The target was a cysteine peptidase family C39 domain-containing protein from Rhizobium: MRFTHIAQSSPTGCGAACLAMIASRTLDEAASALFGGAKPQDQRTQWSHMRRGLEKLGIECRGRPKRVSSWDSIEGVALVAVSRVGENWHWVLFDAFDGLIYDPMKRSPTLQKRSRRKLVSFLSLRIAR

The starting design was an 83-residue minibinder: QFDADASDEAAERAYLIAELEDDLVNGVIDYFYERPGSGDASIEQFWARFRALSLAELRRIYQLKKESPNNDAALDELFKRLQ

Predicted structure:
Amino acid sequence: MRFTHIAQSSPTGCGAACLAMIASRTLDEAASALFGGAKPQDQRTQWSHMRRGLEKLGIECRGRPKRVSSWDSIEGVALVAVSRVGENWHWVLFDAFDGLIYDPMKRSPTLQKRSRRKLVSFLSLRIAR
Amino acid sequence: QFDADASDEAAERAYLIAELEDDLVNGVIDYFYERPGSGDASIEQFWARFRALSLAELRRIYQLKKESPNNDAALDELFKRLQ
Repeated sequence: MRFTHIAQSSPTGCGAACLAMIASRTLDEAASALFGGAKPQDQRTQWSHMRRGLEKLGIECRGRPKRVSSWDSIEGVALVAVSRVGENWHWVLFDAFDGLIYDPMKRSPTLQKRSRRKLVSFLSLRIAR
Repeated sequence: QFDADASDEAAERAYLIAELEDDLVNGVIDYFYERPGSGDASIEQFWARFRALSLAELRRIYQLKKESPNNDAALDELFKRLQ
């Protein structure tokens, strides 16, 4: 597996968990990259936070967030926003090379072919095979 | 009192467009996802109209985004202006 799975530590922590998995950092280091200092109670994130956090952690993105409706249209490694859970967008890390979804709400990665989540947008990452 | 103010406003305008596109993109996609006949062309046309908004309009949308954690107020105002 390309990534070590990291579950979110709070209901709002999916963005930090995704960054931690992508950059091989702790949840605290990922939260610091997203929010700049003391770890806030509310860790909800938007694409602007995610892109800046990735940049701080040295991860290069390919372009800007784009609409997506199918896992099969995503190549390589990507951050994916899925349908709202309540009033929060949910972030997952997707590895198309291995067909694995790293969902911070789960304890381990899952196969993409078993996912029924509604996809919203994605951002491809420049991560080698 | 010349091009310096115009240059500052152009830089602010570019910043606001980039921030708002990032932060509102999911809400915009979700809006069009639930509408019959919509697709990538509809979303692109929407963003083209968004980028044509005045600086005053962009400042207003940005302030509404800051006031609402889920961006609903900003999205509602944006759809009123562009639909």

The site was rich in positive charge, from target Arg51, Arg52, Arg64, Arg67 and Lys118. Target Trp47, Trp89 and Val120 offered nonpolar surface, while Gln46, Ser48 and Ser121 offered hydrogen bonds. The binder met the site mainly through its first helix. All structures and effects on binding described here were a model's predictions, presumably reasonable but never measured.

## Variant 1

The first mutations were p.Glu19Thr + p.Asp30Met, both in helix 1. Binder Glu19 had formed a salt bridge with target Arg52, while Asp30 had paired with target Lys118 and rested against Trp89. In this variant, the binder's predicted hold on the target was stronger, and it became the running best.

Binder Thr19 made no lasting contact, while Met30 lay against target Asn88 and Val120. The new packing may have outweighed the lost salt bridges, but neither mutation was tested alone.

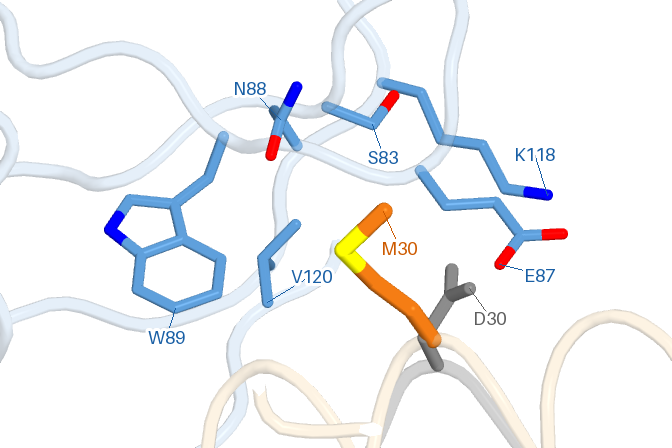
Binder p.Asp30Met is shown near target Asn88, Trp89, Lys118 and Val120, with the old side chain gray, the new one orange and target residues blue. Dashes in these pictures mark polar contacts in a single prediction; the text counts only contacts that most of the models share.

## Variant 2

Before p.Asp22Asn + p.Asp23Leu + p.Tyr33Trp, binder Asp22 had bridged target Arg51 and Arg64, Asp23 had hydrogen-bonded to target Ser48, and Tyr33 had touched target Arg67, Lys118 and the Leu119 backbone. Under these mutations, the modelled interface became far weaker.

The binder could not be placed reliably. Removing neighboring carboxylates from such a basic site was a plausible cause.

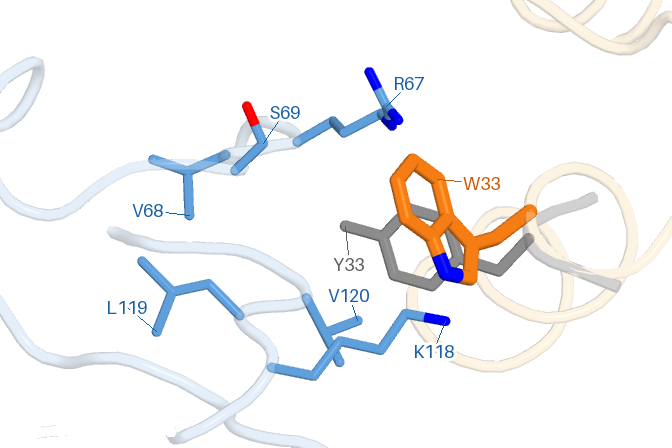
Binder p.Tyr33Trp is overlaid on the earlier pose beside target Arg67, Lys118 and Leu119.

## Variant 3

Next came p.Ala18Asp + p.Tyr33Glu + p.Glu57Asp. Binder Ala18 had grazed target Arg64, Tyr33 had lain against target Arg67 and Lys118, and Glu57, in helix 3, had lacked a steady partner. The combination was predicted to be highly favorable for binding and became the running best.

Binder Asp18 formed salt bridges with target Arg51, Arg52 and Arg64, and Glu33 with target Lys118. Binder Asp57 remained unengaged. Better charge matching probably explained the gain, though individual shares were unresolved.

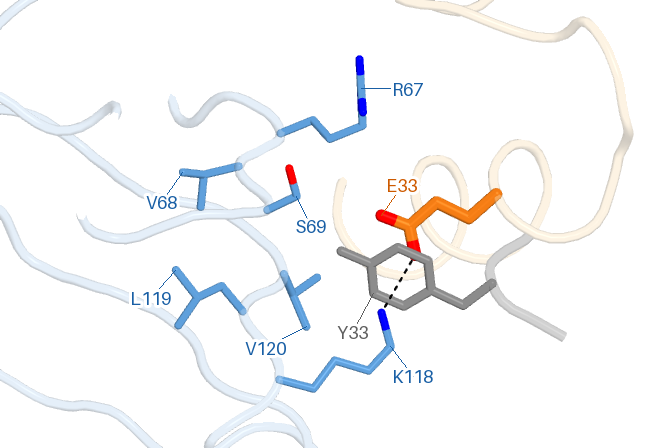
Binder p.Tyr33Glu is shown with target Arg67, Lys118 and Leu119.

## Variant 4

The pair p.Gly27Ile + p.Ile29Ala changed binder Gly27, which had no regular contact, and Ile29, which had leaned on target Arg67 and Val120. Once it was introduced, the design became a much weaker binder in the prediction.

Binder Ile27 found no partner, and Ala29 reached only target Arg67. Lost nonpolar coverage of target Val120 may have contributed.

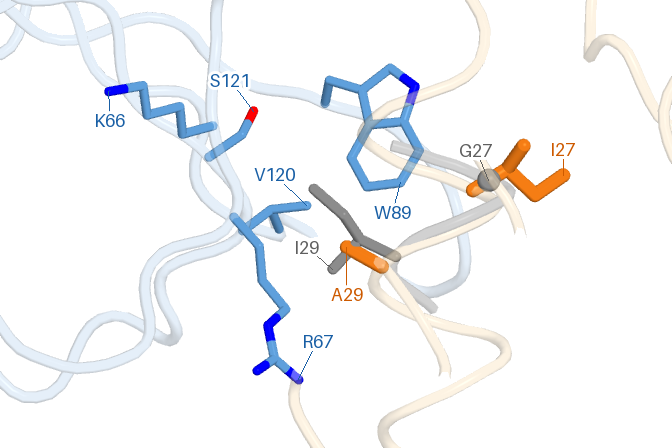
Binder p.Gly27Ile + p.Ile29Ala is shown near target Arg67, Trp89 and Val120.

## Variant 5

In p.Asp18Phe + p.Thr19Ile + p.Glu21Arg, the binder residues replaced were Asp18, paired with target Arg51, Arg52 and Arg64; Thr19, hydrogen-bonded to target Arg52; and Glu21, paired with target Arg64. These mutations were expected to weaken binding greatly.

No trustworthy bound arrangement emerged. Removing acids and adding a positive charge probably left the helix mismatched with the arginine cluster.

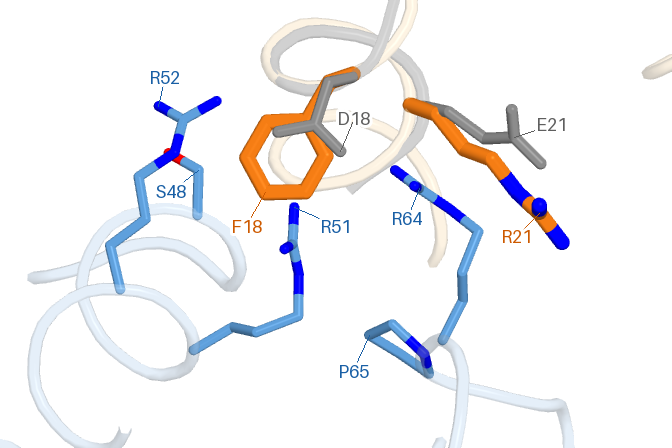
Binder p.Asp18Phe + p.Glu21Arg is overlaid on the earlier pose near target Arg51, Arg52 and Arg64.

## Variant 6

This variant carried p.Thr19Gln + p.Asp22Trp + p.Asp40Gln. Binder Thr19 had bonded to target Arg52, Asp22 to target Arg51 and Arg64, and Asp40, in helix 2, to target Arg67. The binder bearing these mutations was predicted to engage the target less tightly than the running best did.

Binder Trp22 spread across target Trp47, Arg51, Arg64, Pro65 and Leu123, while both glutamines made only glancing contact. Broad packing apparently did not replace the salt bridges.

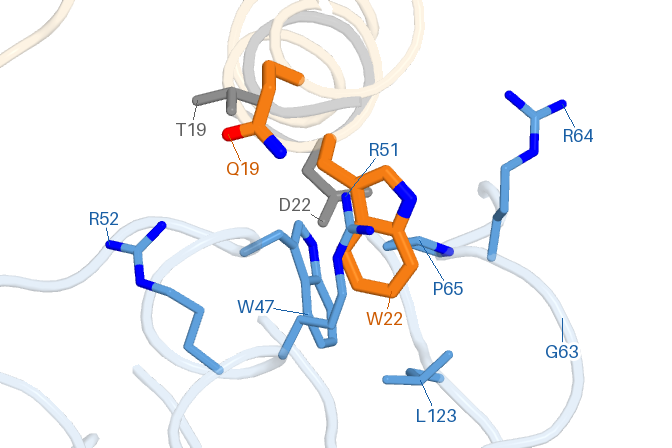
Binder p.Thr19Gln + p.Asp22Trp is shown with target Trp47, Arg51, Arg52 and Arg64.

## Variant 7

Before p.Asp23Asn + p.Asn26Ile, binder Asp23 had hydrogen-bonded to the side chain and backbone of target Ser48. Binder Asn26 had bonded to target Ser121 while touching Trp89 and Val120. In this variant, the computed hold on the target was far weaker.

The binder's position was uncertain, so disruption of these serine hydrogen bonds remained only a possible explanation.

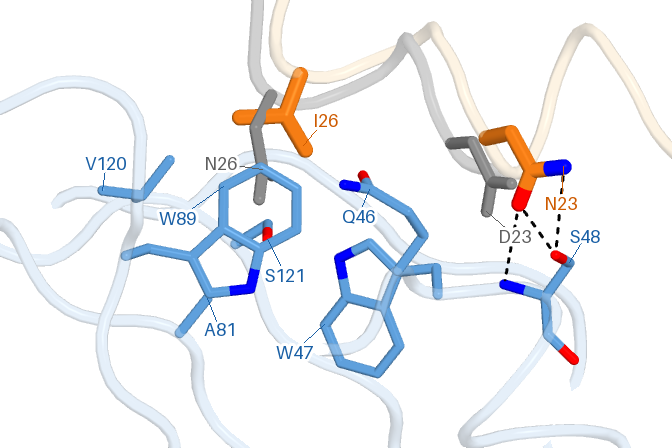
Binder p.Asp23Asn + p.Asn26Ile is shown near target Ser48, Trp89 and Ser121.

## Variant 8

The set p.Asp22Met + p.Gly27Leu + p.Asp40Phe replaced the binder's unengaged Gly27 and acids that had paired with target Arg51, Arg64 and Arg67. Under these mutations, the predicted interface became weaker.

Binder Met22 packed around target Trp47, Arg51 and Arg64, Leu27 reached target Trp89, and Phe40 made no stable contact. Again, nonpolar contact seemed a poor substitute for charge pairing.

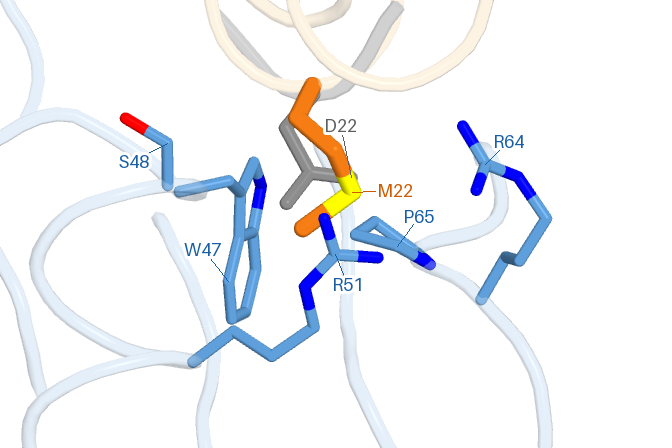
Binder p.Asp22Met is shown with target Trp47, Arg51 and Arg64.

## Variant 9

The mutations were p.Asp23Leu + p.Val25Phe + p.Asn26Leu. Binder Asp23 and Asn26 had bonded to target Ser48 and Ser121, respectively, and Val25 had touched target Trp47. The set was computed to be strongly unfavorable for binding.

No dependable pose was found. Leucine side chains cannot form hydrogen bonds, and the phenylalanine may also have crowded the interface.

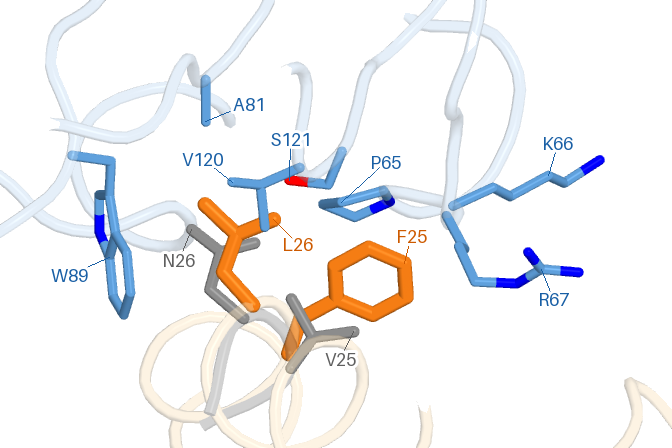
Binder p.Val25Phe + p.Asn26Leu is overlaid on the earlier pose near target Pro65, Trp89 and Ser121.

## Variant 10

Before p.Thr19Tyr + p.Ile29Leu + p.Lys65Thr, binder Thr19 and Lys65 (helix 3) had hydrogen-bonded to target Arg52 and Gln46, respectively. Binder Ile29 had covered target Arg67 and Val120. Once mutated, the design became a weaker binder in the model.

Binder Leu29 kept both partners, Thr65 had none, and Tyr19 met target Ser48. Binder Asp18 lost its bridges to target Arg51 and Arg52. The combined loss of polar contacts may have been responsible.

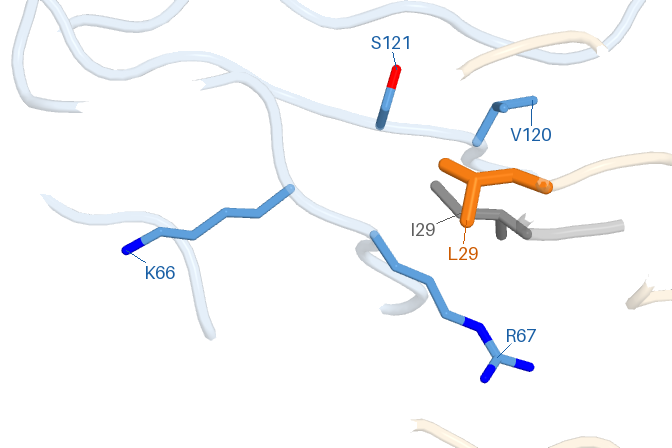
Binder p.Ile29Leu is shown beside target Arg67 and Val120.

## Variant 11

The pair p.Glu33Met + p.Ile43Arg altered binder Glu33, which had paired with target Lys118, and Ile43 in helix 2, which had brushed target Arg67. It was expected to weaken binding.

Binder Met33 only skimmed target Arg67 and Lys118, and Arg43 placed its positive charge near target Arg67. Lost attraction and added repulsion could both have mattered.

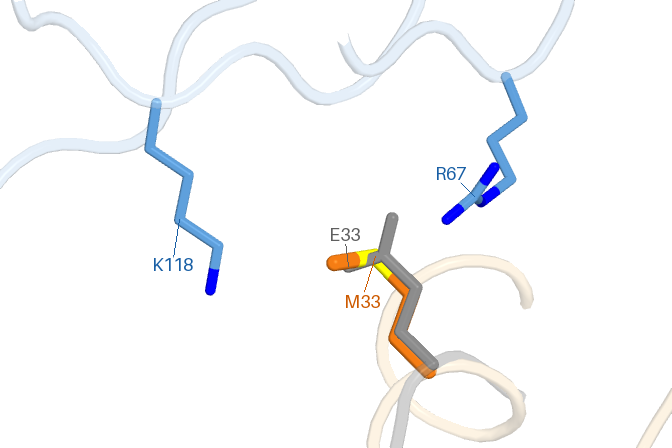
Binder p.Glu33Met is shown with target Arg67 and Lys118.

## Variant 12

Both binder residues in p.Tyr15Glu + p.Thr19Gly had contacted target Arg52, Tyr15 by packing and Thr19 by a hydrogen bond. The mutated binder was predicted to engage the target less tightly than the running best did.

Neither replacement held a contact, and binder Asp18 also released target Arg52. Leaving that arginine unattended was a likely cost, and glycine may have loosened the helix.

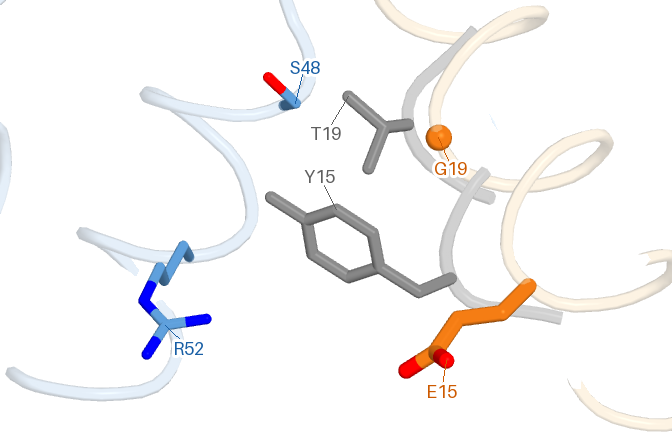
Binder p.Tyr15Glu + p.Thr19Gly is shown near target Ser48 and Arg52.

## Variant 13

In p.Thr19Glu + p.Val25Ala, position 19 returned to its starting residue. Binder Thr19 had bonded to target Arg52, and Val25 had rested on target Trp47. In this variant, the modelled hold on the target was much weaker.

Binder Glu19 took over the bridge to target Arg52 from binder Asp18. Binder Ala25 lost contact, and Glu21 lost its bridge to target Arg64. The extra acid apparently competed for an occupied partner while useful packing disappeared.

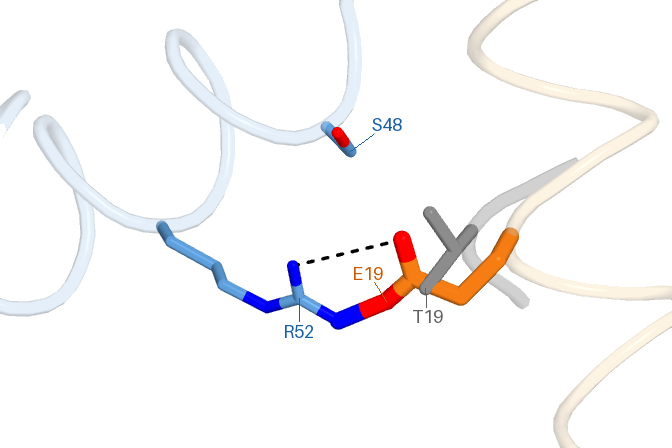
Binder p.Thr19Glu is shown beside target Ser48 and Arg52.

## Variant 14

Before p.Glu21Asp + p.Asn70Ser, binder Glu21 had both packed and paired with target Arg64, while Asn70, in a binder loop, had lightly touched target Asn88. Under these mutations, the computed interface became far weaker.

Binder Asp21 scarcely reached target Arg64, and Ser70 had no steady partner. Aspartate kept the charge but was one methylene shorter, suggesting that reach mattered.

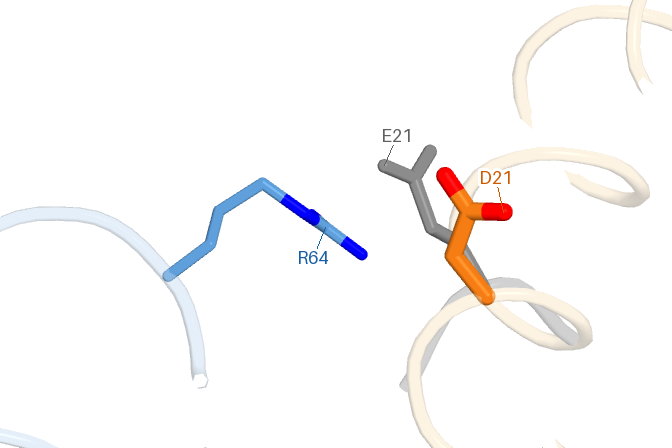
Binder p.Glu21Asp is shown with target Arg64.

## Variant 15

The pair p.Glu21Tyr + p.Asp22Val replaced binder acids that had shared target Arg64, with Asp22 also bridging target Arg51. It was predicted to be very unfavorable for binding.

Binder Tyr21 lay on target Arg64 and bonded to the Pro65 backbone, while Val22 touched target Trp47, Ser48 and Arg51. Binder Asp18 also let go of target Arg64. Stripping that arginine of its salt bridges probably outweighed the new contacts.

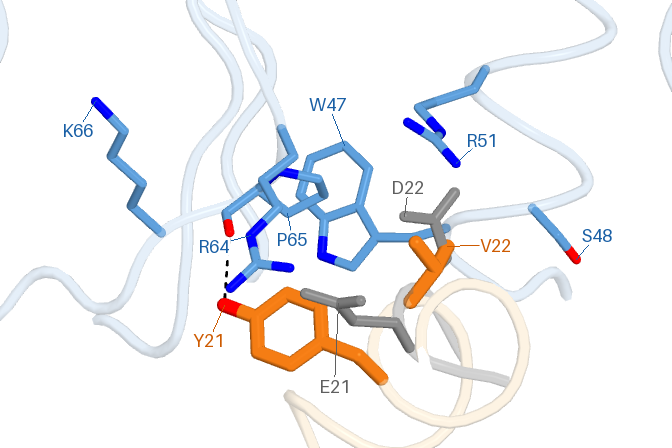
Binder p.Glu21Tyr + p.Asp22Val is shown near target Trp47, Arg51, Arg64 and Pro65.

## Variant 16

This variant carried p.Asp22Glu + p.Asn26Thr + p.Asn71Val. Binder Asp22 had bridged target Arg51 and Arg64, while binder Asn26 and Asn71 had bonded to target Ser121 and Gln46, respectively. With these introduced, the design was predicted to be neither appreciably tighter nor weaker, and the running best stayed.

Binder Glu22 bridged only target Arg51, Thr26 bonded to target Ser121 and Trp47, and Val71 rested on target Gln46. Conserved chemistry and a new bridge from binder Glu33 to target Arg67 may have offset losses at binder Asp18 and Thr19.

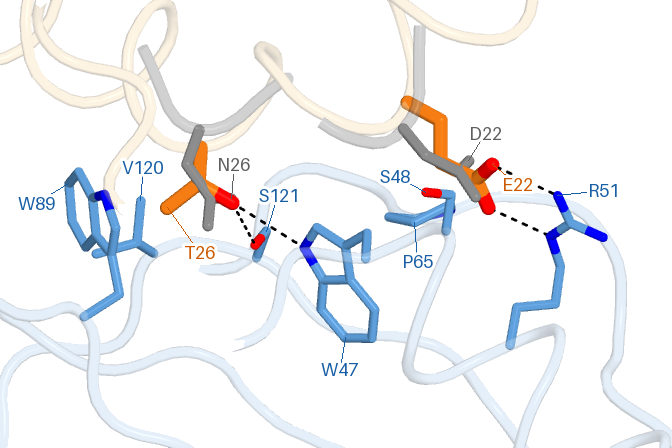
Binder p.Asp22Glu + p.Asn26Thr is shown with target Trp47, Arg51 and Ser121.

## The final design

Variant 3 was the overall best, with far better predicted binding than the start. It carried p.Ala18Asp + p.Glu19Thr + p.Asp30Met + p.Tyr33Glu + p.Glu57Asp.

Its sequence was: QFDADASDEAAERAYLIDTLEDDLVNGVIMYFEERPGSGDASIEQFWARFRALSLADLRRIYQLKKESPNNDAALDELFKRLQ

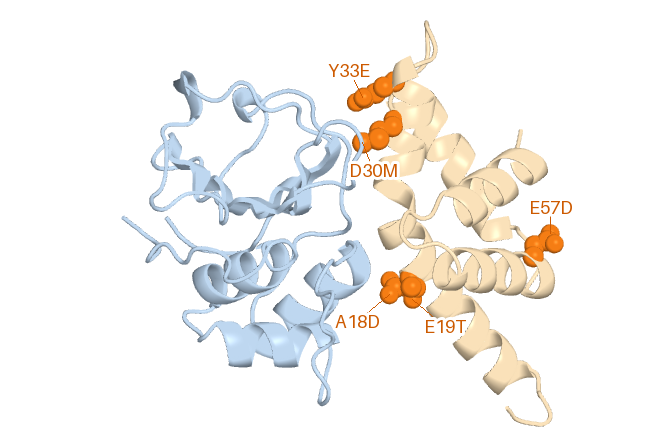
The whole final complex is shown with the target pale blue, the binder pale orange and side chains differing from the start as orange spheres.

## What the predictions favored

The predictions favored an acidic first helix matched to the target's basic residues. Binder Asp18, Glu21 and an acid at 22 served target Arg51, Arg52 and Arg64, while binder Glu33 and, from helix 2, Asp40 met target Lys118 and Arg67. Binder Asp23 and a small polar residue at 26 supplied hydrogen bonds to target Ser48 and Ser121. Binder Val25 and Ile29 covered target Trp47 and Val120, and binder Tyr15 and Thr19 supported target Arg52.

Because mutations always came in groups, these preferences remained inferences. The predictions argued against trading paired acids or hydrogen-bonding residues for hydrophobic ones, shortening binder positions 21, 25 or 29, and placing positive charge beside the target's arginines.